# An antibody Fv against a Geobacteraceae histidine kinase

A protein surface that mixes charged and oily groups poses an awkward problem: a binder gains by covering the oily ones, but pays for any charge it buries without a partner. The target here, a histidine kinase from Geobacteraceae (possibly a single domain of it), offered such a surface, with acidic, hydrophobic and basic residues close together along a helix.

Target sequence: MAESTIFLVEDNPDDAFLVSRIIGKVCSETIIVARDGEEATNLLQGMAADGSYRQIRLVLLDLKLPKINGIEVLQAIRNSDPLRDLPVAILTSSDNDTDQERCRVLGVLDYIFKPLTADRLQRVLSLTKDI

Starting antibody Fv: VH: EVQLLESGPELVRLGASVKVSCKASGYTGTYYYMYWVKQSHGKSLEWIGYIDENDGDTSYNQKFKGKATLTVDKSSSTAFMHLNSLTSEDSAVYYCAREEIYYGEGGRYIYWGQGTSVTVSS VL: DIVMTQAAPSVPVTPGESVSISCRSSKSVGLYVGDDHLYWFLQRPGQSPQLLIYRASDRFSGVPDRFSGSGSGTAFTLRISKVEAEDVGVYYCMQDLHVPVTFGGGTKLDVK

Co-folded model of the target and the binder:
Amino acid sequence: MAESTIFLVEDNPDDAFLVSRIIGKVCSETIIVARDGEEATNLLQGMAADGSYRQIRLVLLDLKLPKINGIEVLQAIRNSDPLRDLPVAILTSSDNDTDQERCRVLGVLDYIFKPLTADRLQRVLSLTKDI
Amino acid sequence: EVQLLESGPELVRLGASVKVSCKASGYTGTYYYMYWVKQSHGKSLEWIGYIDENDGDTSYNQKFKGKATLTVDKSSSTAFMHLNSLTSEDSAVYYCAREEIYYGEGGRYIYWGQGTSVTVSS
Amino acid sequence: DIVMTQAAPSVPVTPGESVSISCRSSKSVGLYVGDDHLYWFLQRPGQSPQLLIYRASDRFSGVPDRFSGSGSGTAFTLRISKVEAEDVGVYYCMQDLHVPVTFGGGTKLDVK
């Protein structure tokens, strides 16, 4: 039985908890949480090496992260052969037009201003069907 | 500064319904969840469910689905719990408990109301 | 449902002594290390519960330093150093990561 996973990159534990509750309203996927960009890239590299990245239905990515910021994480995903087509949605407090355009060029499914809603997540997840 | 004031004690007959209110003040967080908790005499605490005060969405303990209904009135900052088809097993103290979560800043706090005693008599 | 177990239903203590209260969960209650969704409450006689500890080890504002929480994953401890007469009551742990939210059975601190 293949498990399906939401990969959440969020450095604030209370924000991660809020998002995990919203995910639970919408779907039953397993949640993996990375607290910063370095942890996110290390976990994703490990998942690429062992093949478990295939179970990632969606990456929810905050741009404001310590160490390696969210744009850098997104760039690393798109530059990795096994990971390049992972579905990514941005979930951030940043309303910077430059960031939005950079993410659009890098092929994100959505750019979501915090807070996340169940309806918005449902719409993003519907885009991951048949990918 | 957060204060939760529950409605007063209720004496109700078997098979009747009761509606307990919980009025909140002192909003300081970003997100608010109102928990409802049952405590039968001399027993532990049992979670009934919560209501997301931001969007009205609810989550219930399966044991209380069909028994309890949770609502909020945002205009009066009041949450409600409706219990139907009361039996003697429903006699308990019912607490509202408000979870406040500070988006972006960190922090996760739970504040309790004073409790509402519900007594079901034949 | 996640079972929260407080093995000791009652603990006698003399004022000035220290005591530890245990709580175990049947599954991990943390999203990741350092973020355990574990709370400790005190219910004094005739009163509603009050928050002491959140996130397993973080004291709520106004809670005296003699209260400390520790543990991670599935095993947690509330320590009360230099117990005072006002610490009498029932101590509950709670997790809210998994639905339904569940409480421990409580540990009564019987201060002599």

All structures and effects described here were computed, and none was measured. HC and LC mark the binder's heavy and light chains, each numbered sequentially. Every mutant was made from, and compared with, the parent sequence, meaning the best design up to that point.

## The first heavy-chain loop

The first mutant carried HC Tyr35Arg, in CDR-H1. The starting antibody could not be placed reliably on the target, so the tyrosine had no assignable contacts. The change left the Fv a weaker predicted binder. Its position also remained uncertain, leaving no structural explanation.

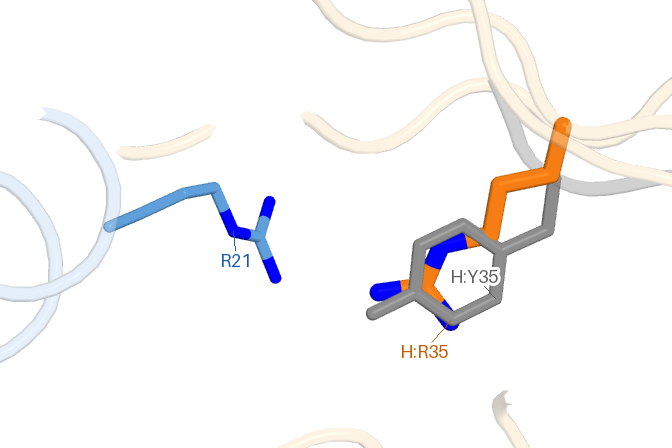
HC Tyr35Arg is shown with target Arg21, with the old side chain gray, the new one orange and target residues blue, as in all the close-ups. In every panel, a dashed line is a polar contact in that particular model; some don't hold up in repeat predictions, and the text doesn't count them.

HC Tyr35Ser replaced the same ring with a small polar side chain. Predicted binding stayed about level. There was still no dependable complex, so this said little about the ring's worth in a settled interface.

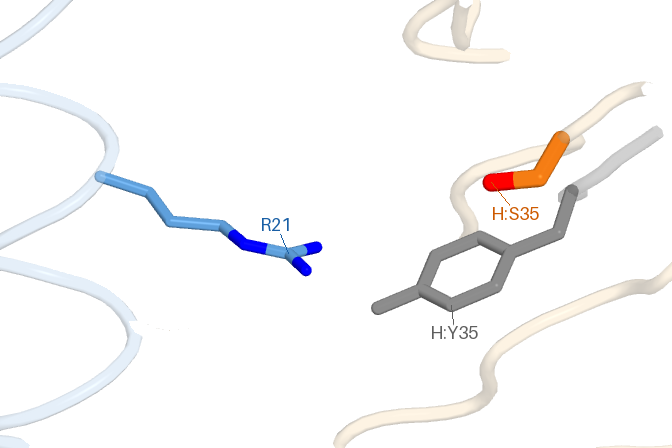
HC Tyr35Ser is shown with target Arg21.

HC Tyr33Asp put an acid in place of a nearby tyrosine, whose partners were likewise unknown. When modeled, it appeared to impair binding. Again the placement was too uncertain to say why, and the starting sequence remained the parent.

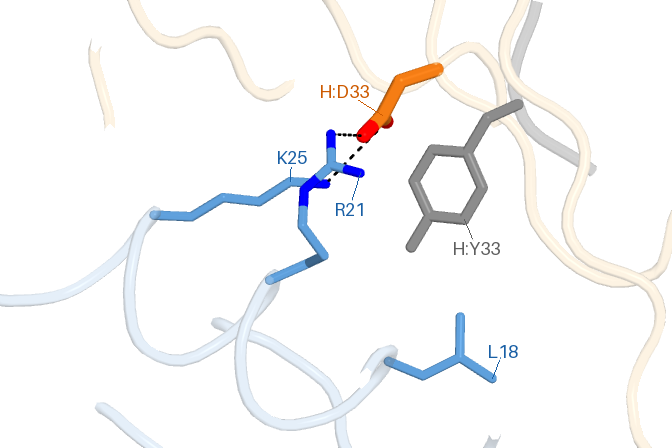
HC Tyr33Asp is shown with target Leu18, Arg21 and Lys25.

## The base of CDR-H3

HC Glu99Leu exchanged an acid with no assignable contacts for a hydrophobic side chain of similar size. It made the Fv a far stronger predicted binder and was carried forward. A defined complex emerged, with HC Leu99 against target Phe17. Glutamate is costly to strip of water, whereas leucine can cover an aromatic ring without that penalty, which probably explained the gain.

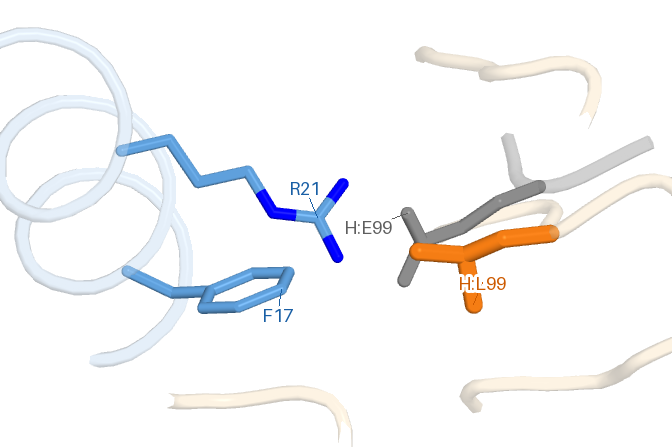
HC Glu99Leu is shown with target Phe17 and Arg21.

HC Leu99Phe then enlarged the side chain that rested on target Phe17. Predicted binding dropped sharply, and leucine stayed. The complex was no longer well defined. Hydrophobicity alone was evidently insufficient, and the larger, rigid ring may not have fitted the space.

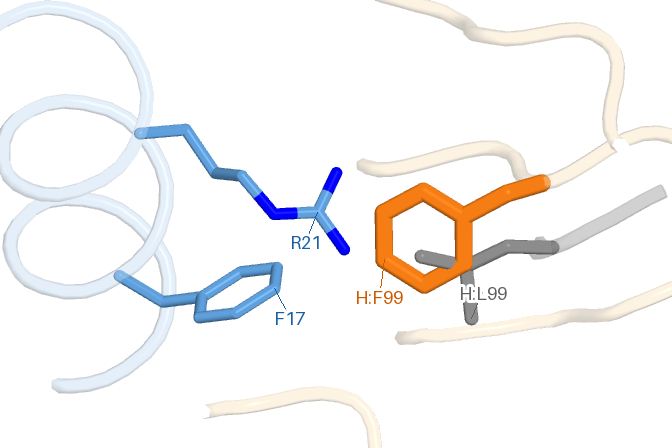
HC Leu99Phe is shown with target Phe17 and Arg21.

## Loops along the target helix

The next mutant combined HC Tyr31Arg and HC Tyr33Phe. Both tyrosines had lain against target Leu18, and HC Tyr33 also met target Arg21. The pair appeared to enhance binding in the model, and both entered the parent sequence. The new residues kept the same partners, while HC Asp57 lost contact with target Lys25. Arginine's long hydrocarbon stem and phenylalanine's ring can each cover a leucine, but this mutant could not show which change helped.

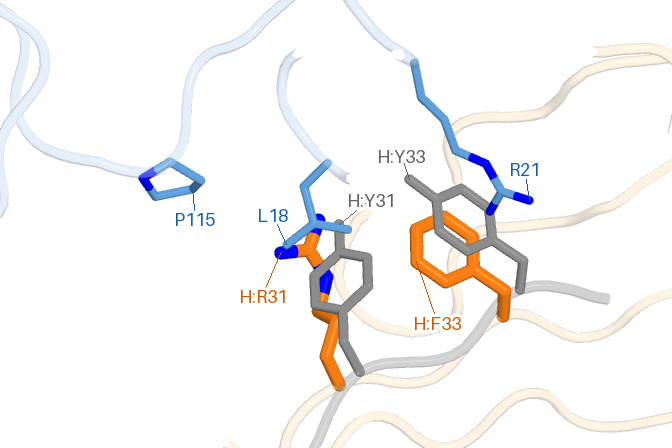
HC Tyr31Arg and HC Tyr33Phe are shown with target Leu18, Arg21 and Pro115.

HC Ile101Arg was tested together with LC Asp35Tyr. The isoleucine, in CDR-H3, had contacted target Asp14 and Phe17, while the aspartate, in CDR-L1, only grazed target Pro13. The pair left the Fv a much weaker predicted binder. No reliable placement survived. A charge beside Phe17 or added bulk near Pro13 could have been responsible.

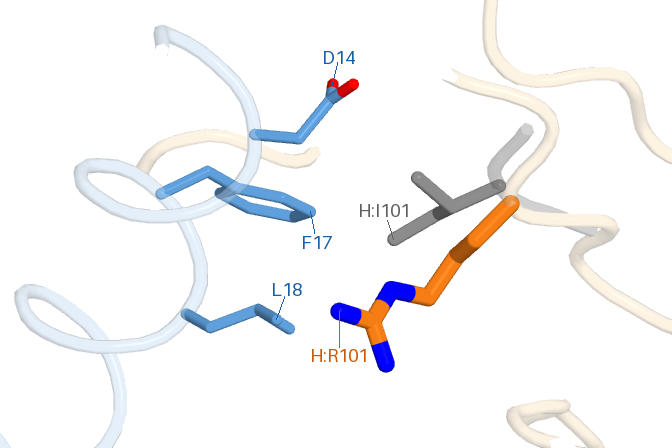
HC Ile101Arg is laid onto the parent's pose, with target Asp14, Phe17 and Leu18.

HC Phe33Leu and HC Tyr50Pro removed two rings, the first touching target Leu18 and Arg21 and the second, in CDR-H2, touching Arg21. Computed binding fell steeply. The Fv lost its defined position, perhaps because less surface covered the helix or because proline distorted the antibody's backbone.

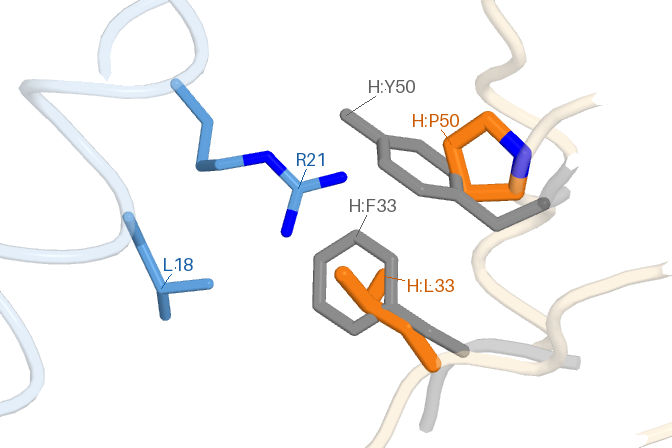
HC Phe33Leu and HC Tyr50Pro are shown with target Leu18 and Arg21.

## Light-chain contacts and their neighbors

LC Leu31Phe was paired with LC Asp96Asn. The leucine had nestled against target Ala16 and Val33, and the aspartate, in CDR-L3, had hydrogen-bonded through its backbone to target Arg21. In the model, the pair appeared to impair binding severely. The complex became uncertain. Phenylalanine may have crowded its neighbors, or the loss of negative charge near Arg21 may have mattered.

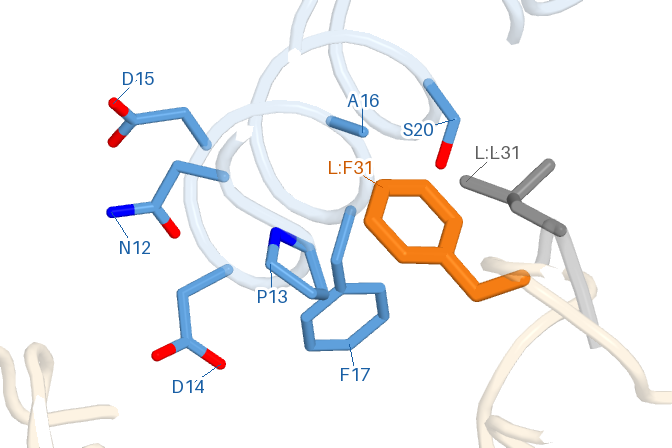
LC Leu31Phe is laid onto the parent's pose, with target residues including Pro13, Ala16, Phe17 and Ser20.

LC Asp35Asn neutralized the residue that brushed target Pro13, with little change in shape. It left the Fv a far weaker predicted binder. The asparagine lay against Pro13 and hydrogen-bonded to its backbone, and HC Ile101 reached target Leu18. However, LC Tyr32 lost its hydrogen bond to the backbone of target Glu10 and its contact with target Ala16. The aspartate may have helped position CDR-L1, a role that its slight direct contact would not reveal.

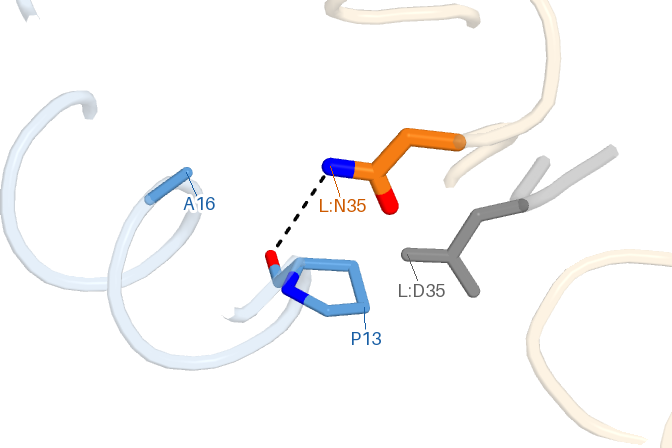
LC Asp35Asn is shown with target Pro13 and Ala16.

HC Phe33Met and LC Asp96Glu altered the ring against target Leu18 and Arg21 and the residue whose backbone bonded to Arg21. Predicted binding dropped greatly, and the parent sequence was retained. The Fv could not be placed with confidence. The charge at LC 96 was preserved, so its extra length or the missing HC ring was a plausible cause.

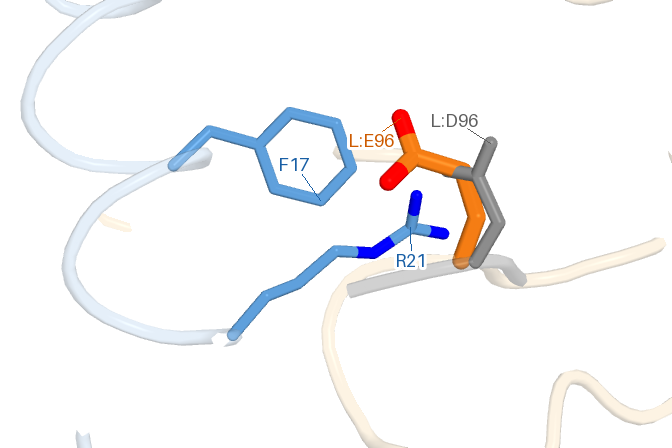
LC Asp96Glu is laid onto the parent's pose, with target Phe17 and Arg21.

## The edges of the interface

HC Ser59Asp added an acid to CDR-H2, where the serine had made no consistent target contact. It appeared to enhance modeled binding and was carried forward. The aspartate only just reached target Lys25, while elsewhere HC Tyr103 gained a hydrogen bond to target Asp15. Extra negative charge near the lysine may have helped settle the complex.

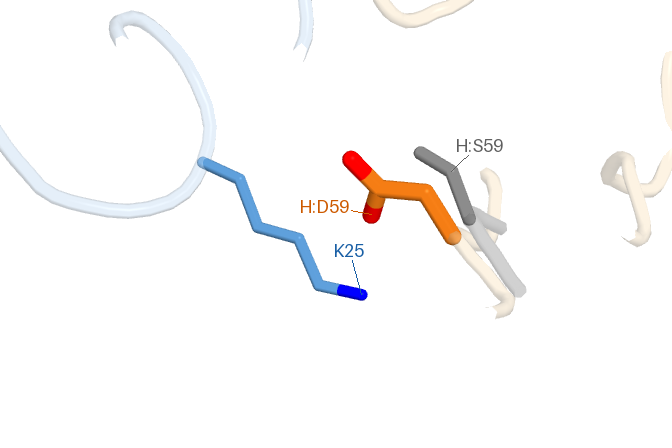
HC Ser59Asp is shown with target Lys25.

HC Arg31Ser shortened a side chain that lay against target Leu18. This left the Fv a weaker predicted binder. Serine made only glancing contact with the leucine, suggesting that arginine's reach, and possibly its charge, had been useful.

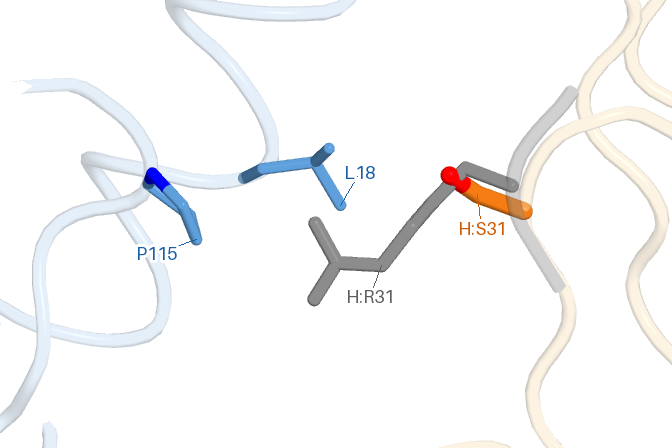
HC Arg31Ser is shown with target Leu18 and Pro115.

LC Tyr32Gln replaced a residue that hydrogen-bonded to the backbone of target Glu10 and lay across target Pro13, Ala16, Val33 and Arg35. Predicted binding dropped. Glutamine kept only the Val33 and Arg35 contacts. HC Tyr103 also lost contact with target Asp14, although HC Arg108 gained a hydrogen bond to the backbone of target Pro13. A flexible amide apparently could not replace both a broad ring and a well-placed hydroxyl.

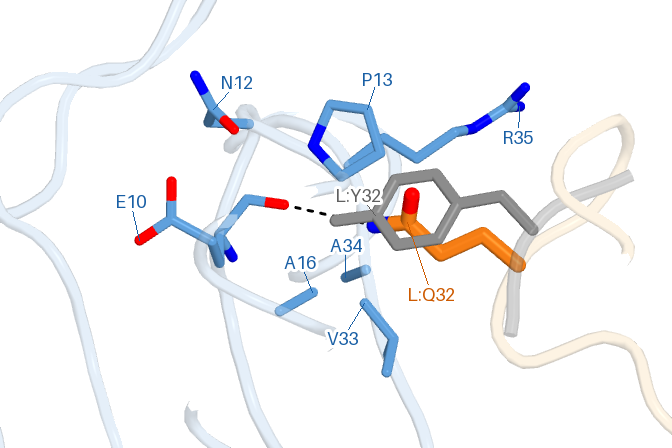
LC Tyr32Gln is shown with target residues including Glu10, Pro13, Ala16, Val33 and Arg35.

HC Arg31Tyr restored the starting residue in place of the arginine against target Leu18. When modeled, it appeared to impair binding greatly. Tyrosine still met Leu18, and HC Phe33 regained a contact with target Arg21 that had lapsed. But HC Tyr103 lost its hold on target Asp14 and Asp15, and LC Tyr32 lost its bond to target Glu10. Covering Leu18 was therefore not enough, and the ring may have shifted the whole Fv. The result suggested that arginine had contributed to the earlier paired improvement.

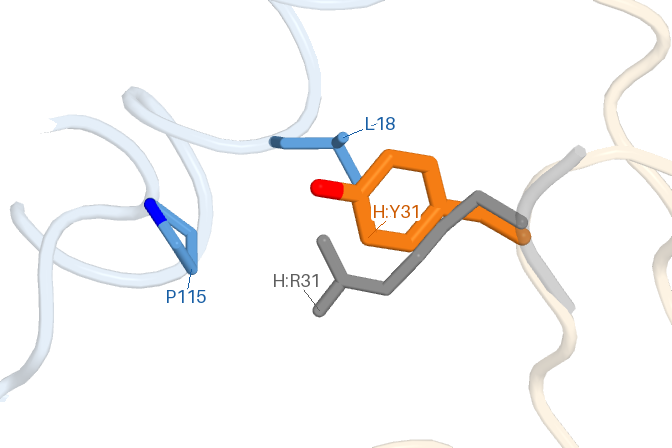
HC Arg31Tyr is shown with target Leu18 and Pro115.

## Around target Phe17

HC Ile101Leu was combined with LC His37Asn. Both old residues had touched target Phe17, and the isoleucine also met target Asp14. The pair left the Fv a much weaker predicted binder. Both replacements still touched Phe17, but the leucine traded Asp14 for target Leu18. LC Leu97 lost contact with Phe17, and HC Tyr103 lost its bond to target Asp15. New contacts, from LC Asp96 to Phe17, HC Arg108 to the target Pro13 backbone and the LC Val33 backbone to target Arg35, did not compensate. The fit around Phe17 seemed sensitive to shape, though neither change could be singled out.

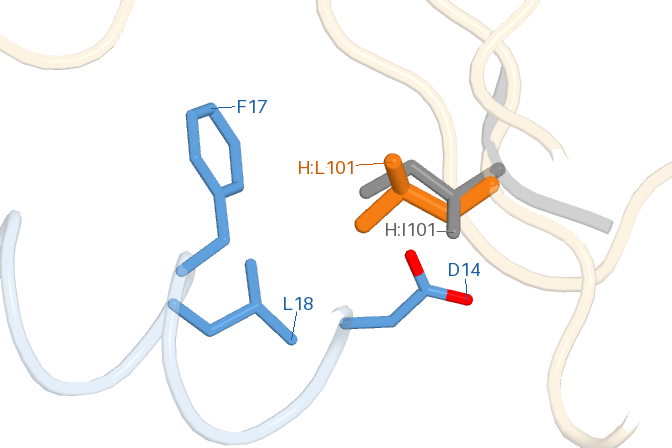
HC Ile101Leu is shown with target Asp14, Phe17 and Leu18.

## The assembled interface

The best design carried HC Tyr31Arg, Tyr33Phe, Ser59Asp and Glu99Leu, with the light chain unchanged. It was predicted to bind far better than the start, with moderate confidence in the modeled interface.

Final antibody Fv: VH: EVQLLESGPELVRLGASVKVSCKASGYTGTRYFMYWVKQSHGKSLEWIGYIDENDGDTDYNQKFKGKATLTVDKSSSTAFMHLNSLTSEDSAVYYCARLEIYYGEGGRYIYWGQGTSVTVSS VL: DIVMTQAAPSVPVTPGESVSISCRSSKSVGLYVGDDHLYWFLQRPGQSPQLLIYRASDRFSGVPDRFSGSGSGTAFTLRISKVEAEDVGVYYCMQDLHVPVTFGGGTKLDVK

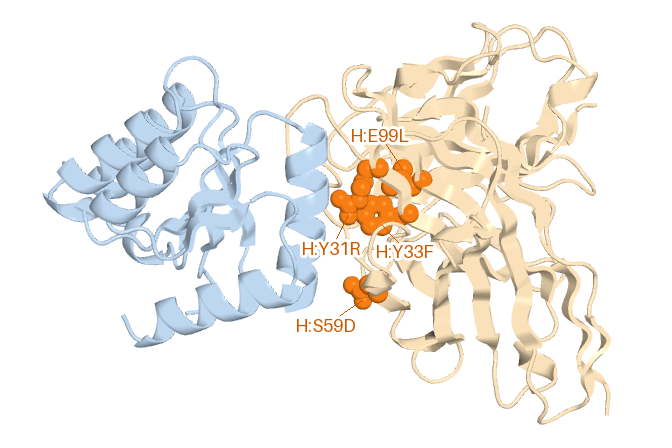
The whole final complex is shown with the target pale blue, the binder pale orange and the side chains that differ from the start as orange spheres.

## What this target wants from a binder

The predictions favored a close, largely hydrophobic fit around target Phe17, made by HC Leu99 and Ile101 with LC His37 and Leu97. At HC 99, leucine was much preferred to either an acid or a larger ring. Target Leu18 was covered by HC Phe33 and HC Arg31, where arginine outperformed both serine and tyrosine. LC Leu31 and Tyr32 covered the patch around target Ala16 and Val33, and the tyrosine also bonded to the target Glu10 backbone.

Around that core, the predictions favored matching charges and hydrogen bonds. HC Arg108 formed a salt bridge with target Asp14, and HC Tyr103 bonded to target Asp15. Target Arg21 was held by HC Tyr35, HC Tyr50 and the LC Asp96 backbone. Target Lys25 met HC Asp57 in a salt bridge and bonded to the HC Thr58 backbone, with an additional acid favored nearby at HC 59.

The predictions argued against neutralizing LC Asp35 or exchanging LC Tyr32 for glutamine. They also counseled caution at HC 33, 50 and 101 and LC 31, 37 and 96, although the losses there in the defined complex all came from paired changes. Even conservative substitutions, and those that added a contact, could be costly when the rest of the interface shifted.